The target was a bacterial nucleotidyl transferase of the AbiEii/AbiGii toxin family.

Target sequence: MMLHCDTVTDQMRTIAATIFSALSPEYYLAGGTSLALQIGHRKSVDLDYFIAQNIDTIALRQQLGEVFRAHDLVITFEEKNTLWCIIDGVKVSFISRFESFLDQPMVVDNFRLASVKDVTVMKLSAICGREEYKDYFDLACLTKDVDASEWVALWQKIYPHVDPTSWIIALSAVDTVTPIPLDVTSGFAALDVSGTIGRVVTLITRDISR

Starting minibinder: MSPELRRIIAELEPAVAENRYWLRRLKASGAESEEALERFLAAARRIAAIMSRVPERDYYGVLDYFGDLSR

Predicted complex (target, then binder):
């Protein structure tokens, strides 16, 4: 598999390679950047790392200070199992996540990547708790790689006790979310986000009603 | 529960009731009723618009108050 490295900066690649080699091998990259590297839909500027273990944030802060000694490192937020920082102007997060995987993270180059299916479920969970246009854009793009007819079944494998209606309702809000400019690649520039999400919502609502 | 949150819940109650009603109607039709689908989706959009005003810390508390948005 060849990654769409034009979706990230050289600085992000350097930081990610350092994290890959120096921190726990159980950290994996997800969110918009994992998706952008895999499907090439837009530029992405954040590095969001997850791990299926508790994070000792005091130890992590010390380790980051050592590993990134030659870099500009600022810790911006710290709480149980969560640490946010900025490394040379790049936002980087470390978050515990204990849910099962649909697919094991894949190692490509100096990245350990959450699968496209896992990113789909993670974004469906994220829109239940927040309203960000880029998540709706990303989910619309994901319909090209993960057929929307599969989304309920994939959700149920990860969240067998959480009703999918919450994110069906959240998806229905696509037209109420303020669009923001995204650095979209040419292959995705003509995507009708509102129309695509609307068709997804209609499809899935009918499927759960049968 | 704060007075502001109680007002939001009161605003949500009719939209949630309508959403649940039309989902039941859609299911009873074997997913064939276009009216039930349209009204379910309209109610879903109203719920989502109101939820966008709920403070992040209260979001899941509001969902829990209504139990299951699909029931």
């Amino acid at each position: 598999m060849m990654l769409h490295c034009d979706t990230v900066t050289d600085q992000m690649r350097t930081i990610a390679a350092t994290i890959f080699s120096a921190l726990s091998p159980e950290y994996y990259l997800a969110g918009g950047t994992s998706l952008a590297l895999q499907i090439g839909h837009r530029k992405s500027v954040d590095l969001d790392y997850f791990i299926a273990q508790n994070i000792d944030t005091i130890a992590l802060r010390q380790q980051l200070g050592e590993v990134f000694r030659a870099h500009d490192l600022v810790i911006t937020f710290e709480e149980k199992n969560t640490l946010w920082c900025i490394i040379d102007g790049v936002k980087v997060s470390f978050i515990s996540r204990f849910e099962s995987f649909l697919d094991q993270p894949m190692v490509v180059d100096n990245f350990r990547l959450a699968s496209v299916k896992d990113v789909t479920v993670m974004k469906l969970s994220a829109i239940c708790g927040r309203e960000e246009y880029k998540d709706y854009f990303d989910l619309a793009c994901l319909t090209k790689d993960v057929d929307a007819s599969e989304w309920v079944a994939l959700w149920q494998k990860i969240y067998p006790h959480v009703d999918p209606t919450s994110w069906i309702i959240a998806l229905s809000a696509v037209d109420t979310v303020t669009p923001i400019p995204l650095d979209v690649t040419s292959g995705f520039a003509a995507l009708d986000v509102s129309g695509t999400i609307g068709r997804v919502v209609t499809l899935i609502t009918r499927d759960i009603s049968r | 529960m704060s007075p502001e949150l109680r007002r939001i819940i009161a605003e949500l109650e009719p939209a949630v009731a309508e959403n649940r009603y039309w989902l039941r109607r859609l299911k009873a039709s074997g997913a064939e009723s276009e009216e039930a689908l349209e009204r379910f989706l309209a109610a879903a959009r109203r719920i989502a618009a109101i939820m966008s005003r709920v403070p992040e810390r209260d979001y899941y508390g509001v969902l829990d108050y209504f139990g299951d948005l699909s029931r």

All structures, and all verdicts on whether a change strengthened, weakened or preserved binding, were computed rather than measured.

The first variant changed binder Leu26 to Ala and Leu69 to Lys, and was predicted to impair binding severely. In the starting design, Leu26 on helix 1 lay against target Ser209, while Leu69 in the C-terminal loop rested on target Ile169. The variant could not be placed reliably on the target. Losing two nonpolar contacts was a plausible cause, although the effects could not be separated. The starting design remained the incumbent, the best design so far.

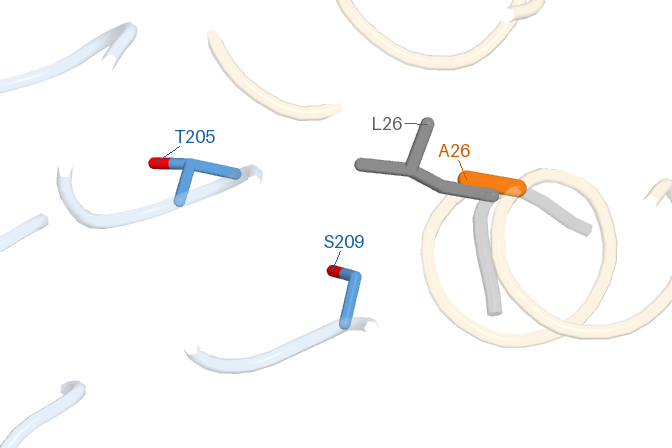
Binder Leu26 to Ala is shown near target Thr205 and Ser209, with the old side chain gray, the new one orange and target residues blue. Here and below, any dashes link polar atoms that lie close in one sampled model; the text counts only contacts that most of the models share.

Changing Leu37 to Thr on binder helix 2 had a strongly negative predicted effect. The leucine had nestled against target Thr205 and Arg206, and without it no dependable binding mode emerged. The shorter, more polar threonine probably could not cover the nonpolar portions of those side chains.

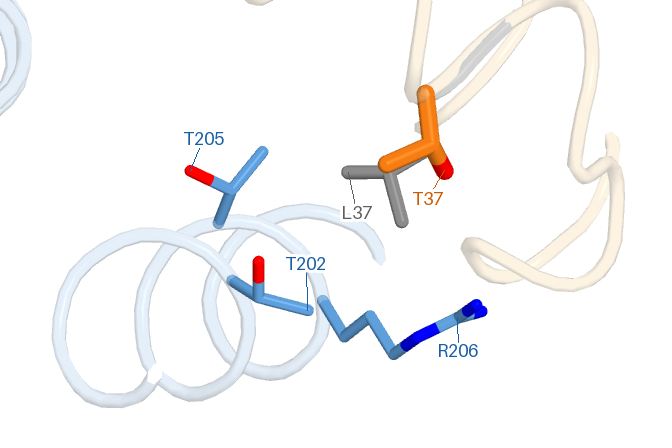
Binder Leu37 to Thr is shown beside target Thr202, Thr205 and Arg206.

With Lys27 changed to Gln on binder helix 1, predicted binding was essentially unchanged. Both side chains leaned on target Ser209, which suggested that this contact needed no positive charge. The incumbent kept its lysine.

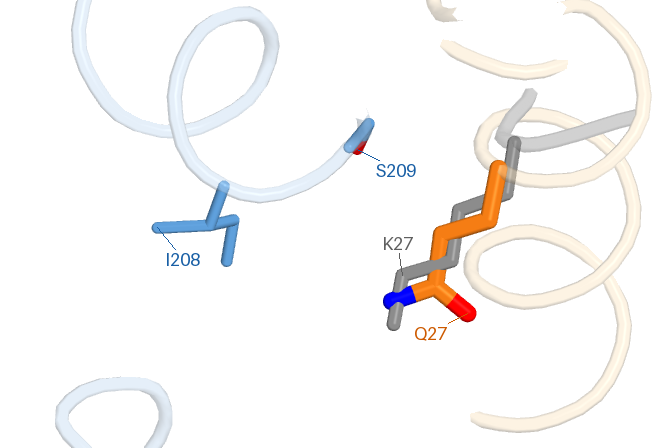
Binder Lys27 to Gln is shown with target Ile208 and Ser209.

A variant with Ala31 changed to Pro, in the loop after binder helix 1, underperformed in silico. Ala31 had touched target Arg206 and Ser209 and made a backbone hydrogen bond to Arg206. Proline restricts the backbone and lacks an amide hydrogen, so it may have distorted the loop, but the modelled complex was too uncertain to confirm this.

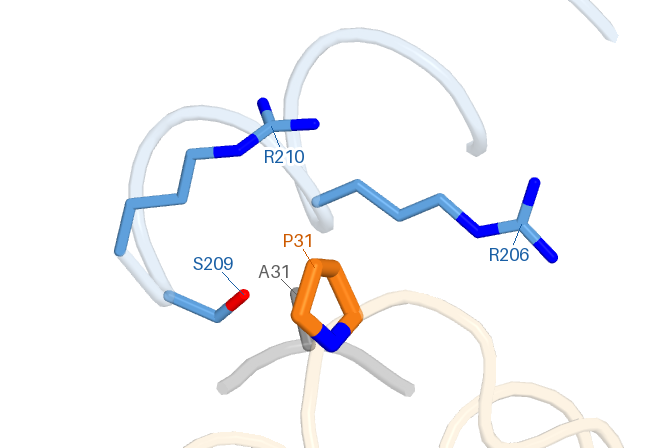
Binder Ala31 to Pro is shown near target Arg206, Ser209 and Arg210.

The change of Glu34 to Asp on binder helix 2 was about neutral by the score. Although one methylene shorter, aspartate preserved the salt bridge to target Arg206, so charge appeared to matter more than reach. The change was not adopted.

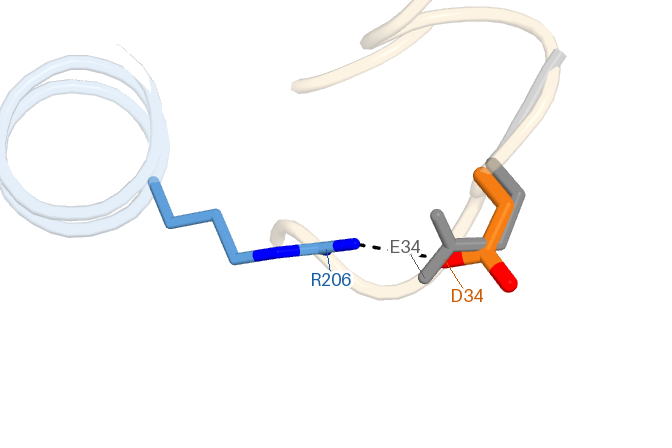
Binder Glu34 to Asp is shown opposite target Arg206.

Together, Leu23 to Glu and Lys27 to Thr on binder helix 1 were predicted to diminish binding. Leu23 had only grazed target Ser209, whereas Lys27 had rested against it, and the variant gave no trustworthy placement. The new charge or threonine's poor helix propensity could have been responsible, but neither change was tested alone.

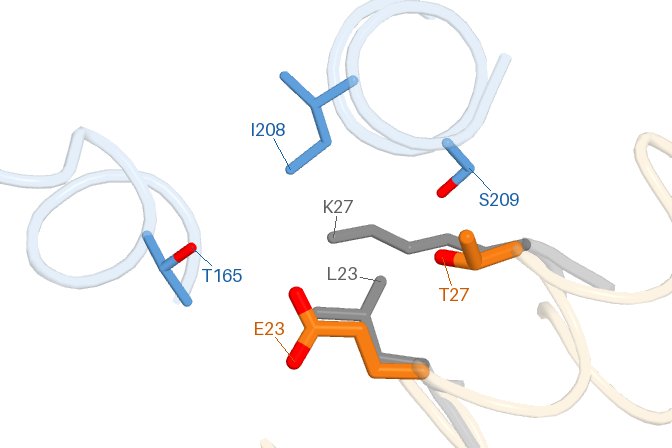
Binder Leu23 to Glu and Lys27 to Thr are shown with target Thr165, Ile208 and Ser209.

A variant combining Glu32 to Leu in a binder loop with Tyr60 to Ser on helix 3 was far inferior by the score. Glu32 had brushed target Arg206, and Tyr60 had just reached target Cys128 and Gly129. Such marginal contacts did not explain so large a loss, and the variant's position on the target was unresolved.

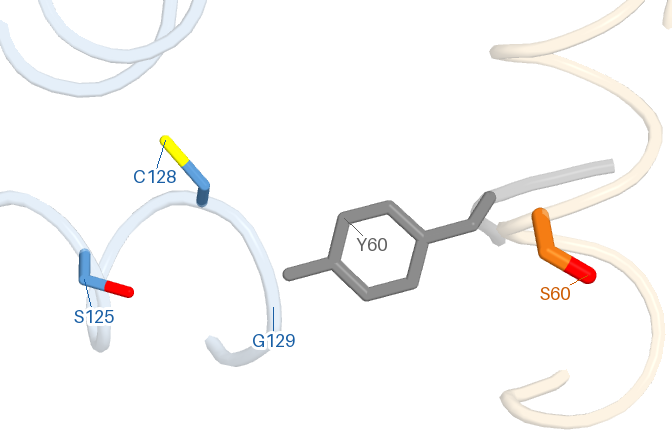
Binder Tyr60 to Ser is shown near target Ser125, Cys128 and Gly129.

Changing Asn19 to Leu on binder helix 1 was predicted to improve binding greatly. Asparagine had made glancing contact with target Ile169, and leucine touched Ile169 and Thr165 only lightly. New contacts appeared elsewhere: binder Ala48 met target Ile169, binder Glu56 met target Gly129, and the backbone of binder Leu69 hydrogen-bonded to target Asp163. Leucine favors helices and suits a nonpolar neighbor, so it may have helped the whole binder settle into place. This variant became the incumbent.

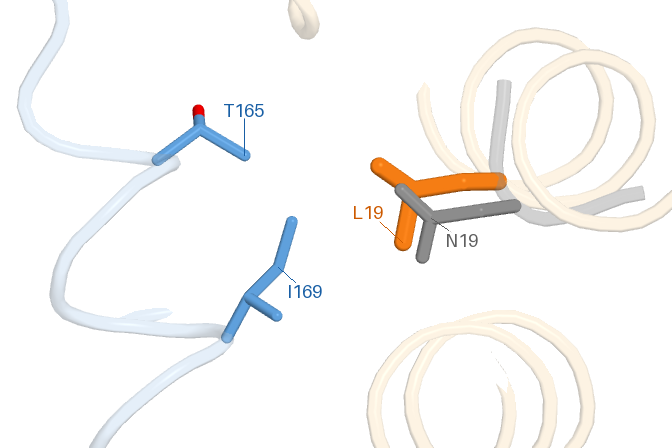
Binder Asn19 to Leu is shown beside target Thr165 and Ile169.

When Ser70 was changed to Lys in the binder's C-terminal loop, the predicted effect was sharply negative. In the incumbent, Ser70 hydrogen-bonded to target Asp163 through both backbone and side chain, whereas lysine merely skimmed target Val162 and Asp163. A complementary charge on a long, flexible side chain apparently could not replace those short-range bonds.

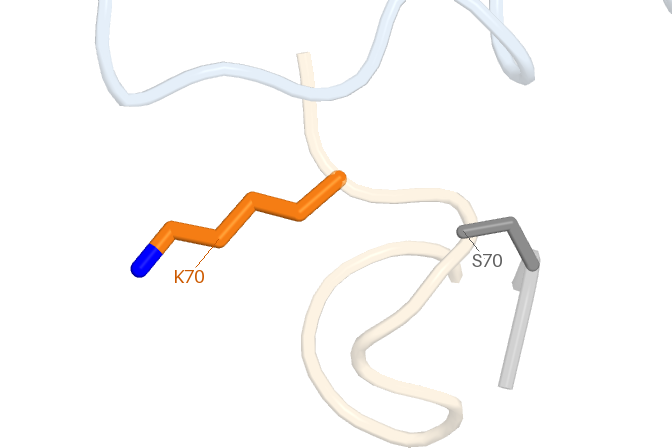
Binder Ser70 to Lys is shown with no target residue near enough to be drawn.

The pairing of Tyr59 to Leu on binder helix 3 with Ser70 to His underperformed badly in silico. Tyr59 had contacted target Cys128 and Gly129 and hydrogen-bonded to the Cys128 backbone, but leucine kept only the Gly129 contact. His70 still hydrogen-bonded to target Asp163, though the backbone bond was gone. Binder Ala48, Glu56 and Tyr60 lost contact with target Ala173, Gly129 and Cys128, respectively, while binder Leu41 reached target Val201. The missing hydrogen bonds may have contributed, but the loss could not be assigned to either change.

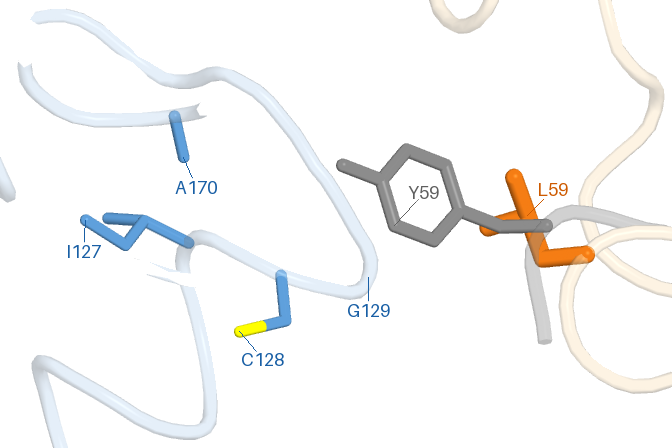
Binder Tyr59 to Leu is shown with target Ile127, Cys128, Gly129 and Ala170.

Changing Ser33 to Asp in a binder loop along with Leu63 to Trp on helix 3 was predicted to boost binding. Position 33 had no persistent target contact before or after. Leu63 had scarcely reached target Ser166, whereas tryptophan lay against Ser166 and Ile169 and hydrogen-bonded to the backbone of target Cys128. Among other shifts, binder Ser52 gained a hydrogen bond to target Glu131, and binder Ala48 exchanged target Ile169 for Ser172. The indole, a broad ring with a hydrogen bond donor, offered a plausible explanation, although a contribution from Asp33 could not be excluded. Both changes joined Leu19 in the incumbent.

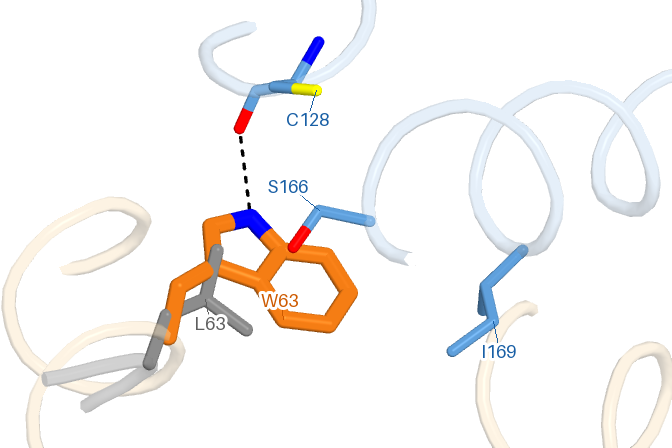
Binder Leu63 to Trp is shown among target Cys128, Ser166 and Ile169.

Arg45 to Ala on binder helix 2 left predicted binding about level. In this background arginine only brushed target Ser172, as did alanine, so the long side chain seemed dispensable. The incumbent was retained.

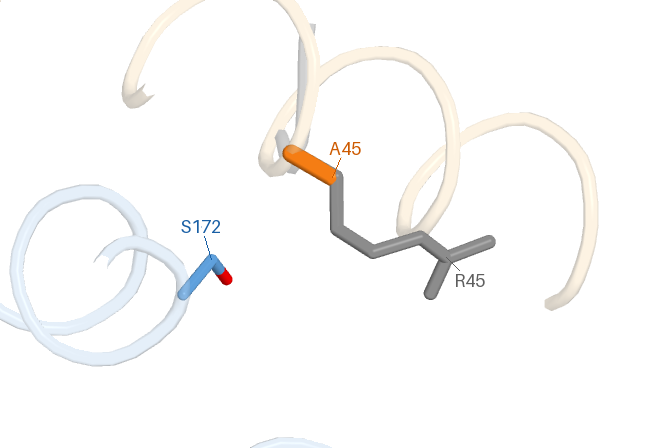
Binder Arg45 to Ala is shown near target Ser172.

The change of Leu26 to Asn on binder helix 1 was predicted to diminish binding greatly. Leucine's contact with target Ser209 gave way to faint touches on Thr205 and Ser209. Binder Ala31 also lost target Ser209, binder Ala48 lost target Ser172, and binder Ser52 lost its bond to target Glu131. New contacts from binder Leu23 to target Ile208 and from binder Glu56 to the Glu131 backbone evidently did not compensate. Consistent with the earlier variant containing Ala26, this position appeared to need a sizeable nonpolar side chain.

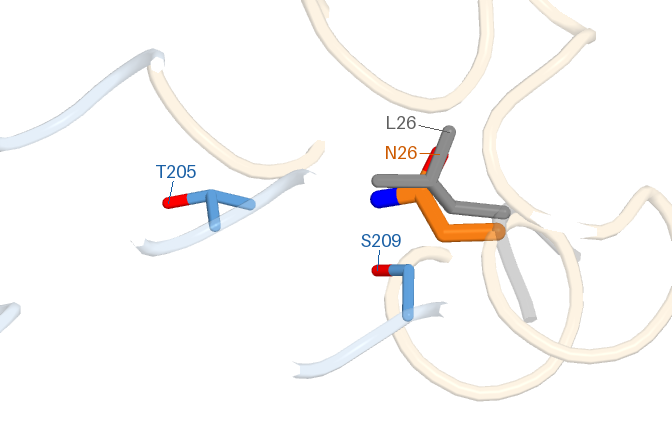
Binder Leu26 to Asn is shown beside target Thr205 and Ser209.

A variant with Tyr59 changed to Arg on binder helix 3 outperformed the incumbent in silico. Tyrosine had covered target Cys128 and Gly129. Arginine touched only Gly129, while binder Trp63 now also pressed against Cys128. The flexible arginine may have left the indole more room, but the contacts explained the gain only in part, and no salt bridge to nearby target Glu131 was seen. Arg59 was carried forward.

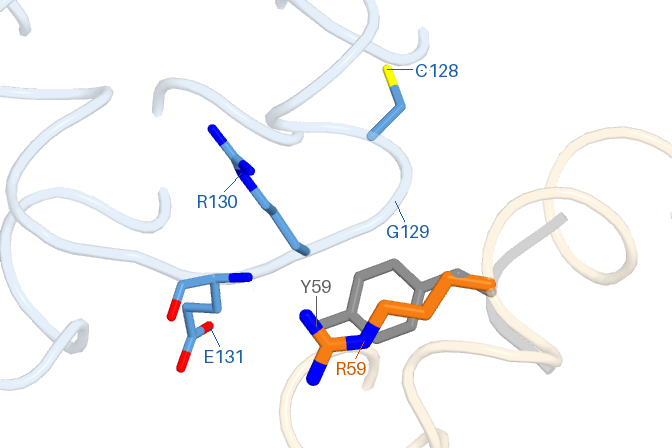
Binder Tyr59 to Arg is shown with target Cys128, Gly129, Arg130 and Glu131.

Changing binder Trp63 to Asn was predicted to impair binding. Tryptophan had spanned target Cys128, Ser166 and Ile169 and hydrogen-bonded to the Cys128 backbone, whereas asparagine only grazed Cys128 and Ser166. Asparagine can also donate a hydrogen bond, so the result suggested that the indole's reach and surface mattered. Trp63 stayed.

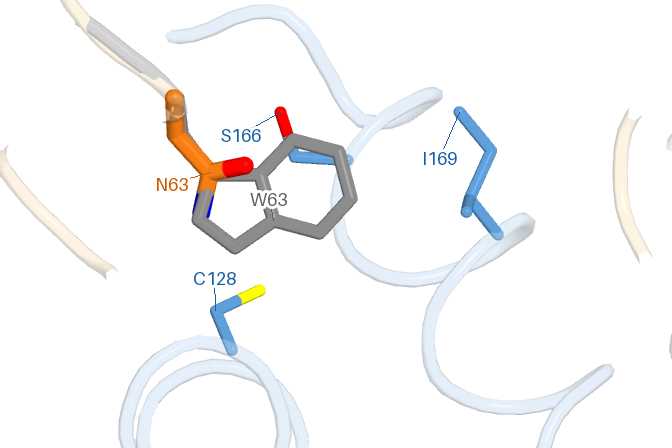
Binder Trp63 to Asn is shown near target Cys128, Ser166 and Ile169.

Leu41 to Thr on binder helix 2 made little difference by the score. Leucine had lightly touched target Val201, Thr202 and Thr205, and threonine made no lasting contact. Position 41 thus seemed peripheral, unlike position 37, where the same substitution had been costly. The change was not kept.

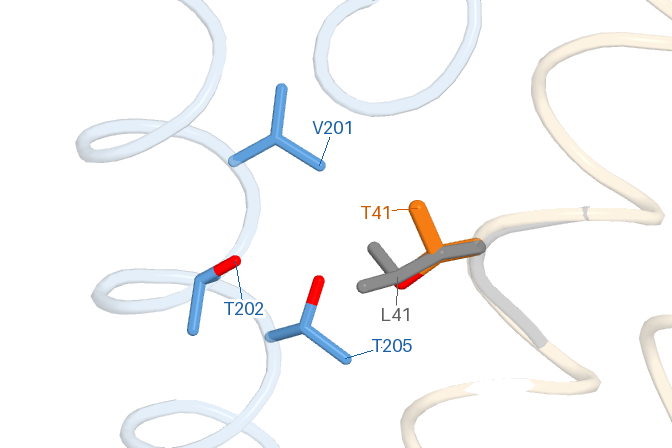
Binder Leu41 to Thr is shown beside target Val201, Thr202 and Thr205.

The best design overall carried Asn19 to Leu, Ser33 to Asp, Tyr59 to Arg and Leu63 to Trp. It was far superior to the starting design by the score, and its interface was modelled with confidence.

Final sequence: MSPELRRIIAELEPAVAELRYWLRRLKASGAEDEEALERFLAAARRIAAIMSRVPERDRYGVWDYFGDLSR

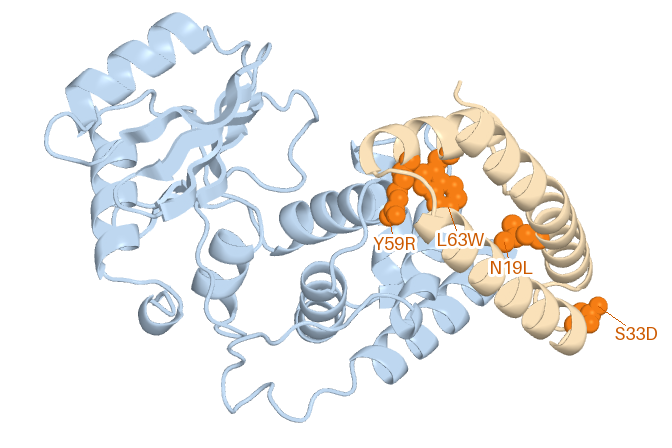
The final complex is shown with the target pale blue, the binder pale orange and the side chains that differ from the start as orange spheres.

The predictions favored a binder that covered the target's helices with nonpolar side chains: Leu19 at target Ile169, Leu26 at Ser209, and Leu37 at Thr205 and Arg206. Binder Phe40, Ala44, Ile47 and Ala48 extended this surface but were never varied. Around target Cys128 and Gly129, they favored a large aromatic hydrogen bond donor at binder position 63 and arginine over tyrosine at 59. Polar anchors came from a small hydroxyl residue at binder position 70, bonded to target Asp163, and either acidic residue at 34, paired with target Arg206.

Binder positions 27, 41 and 45 tolerated the single changes tried. The predictions argued against smaller or more polar residues at binder positions 26, 37 and 63, proline at 31, and bulky replacements for Ser70.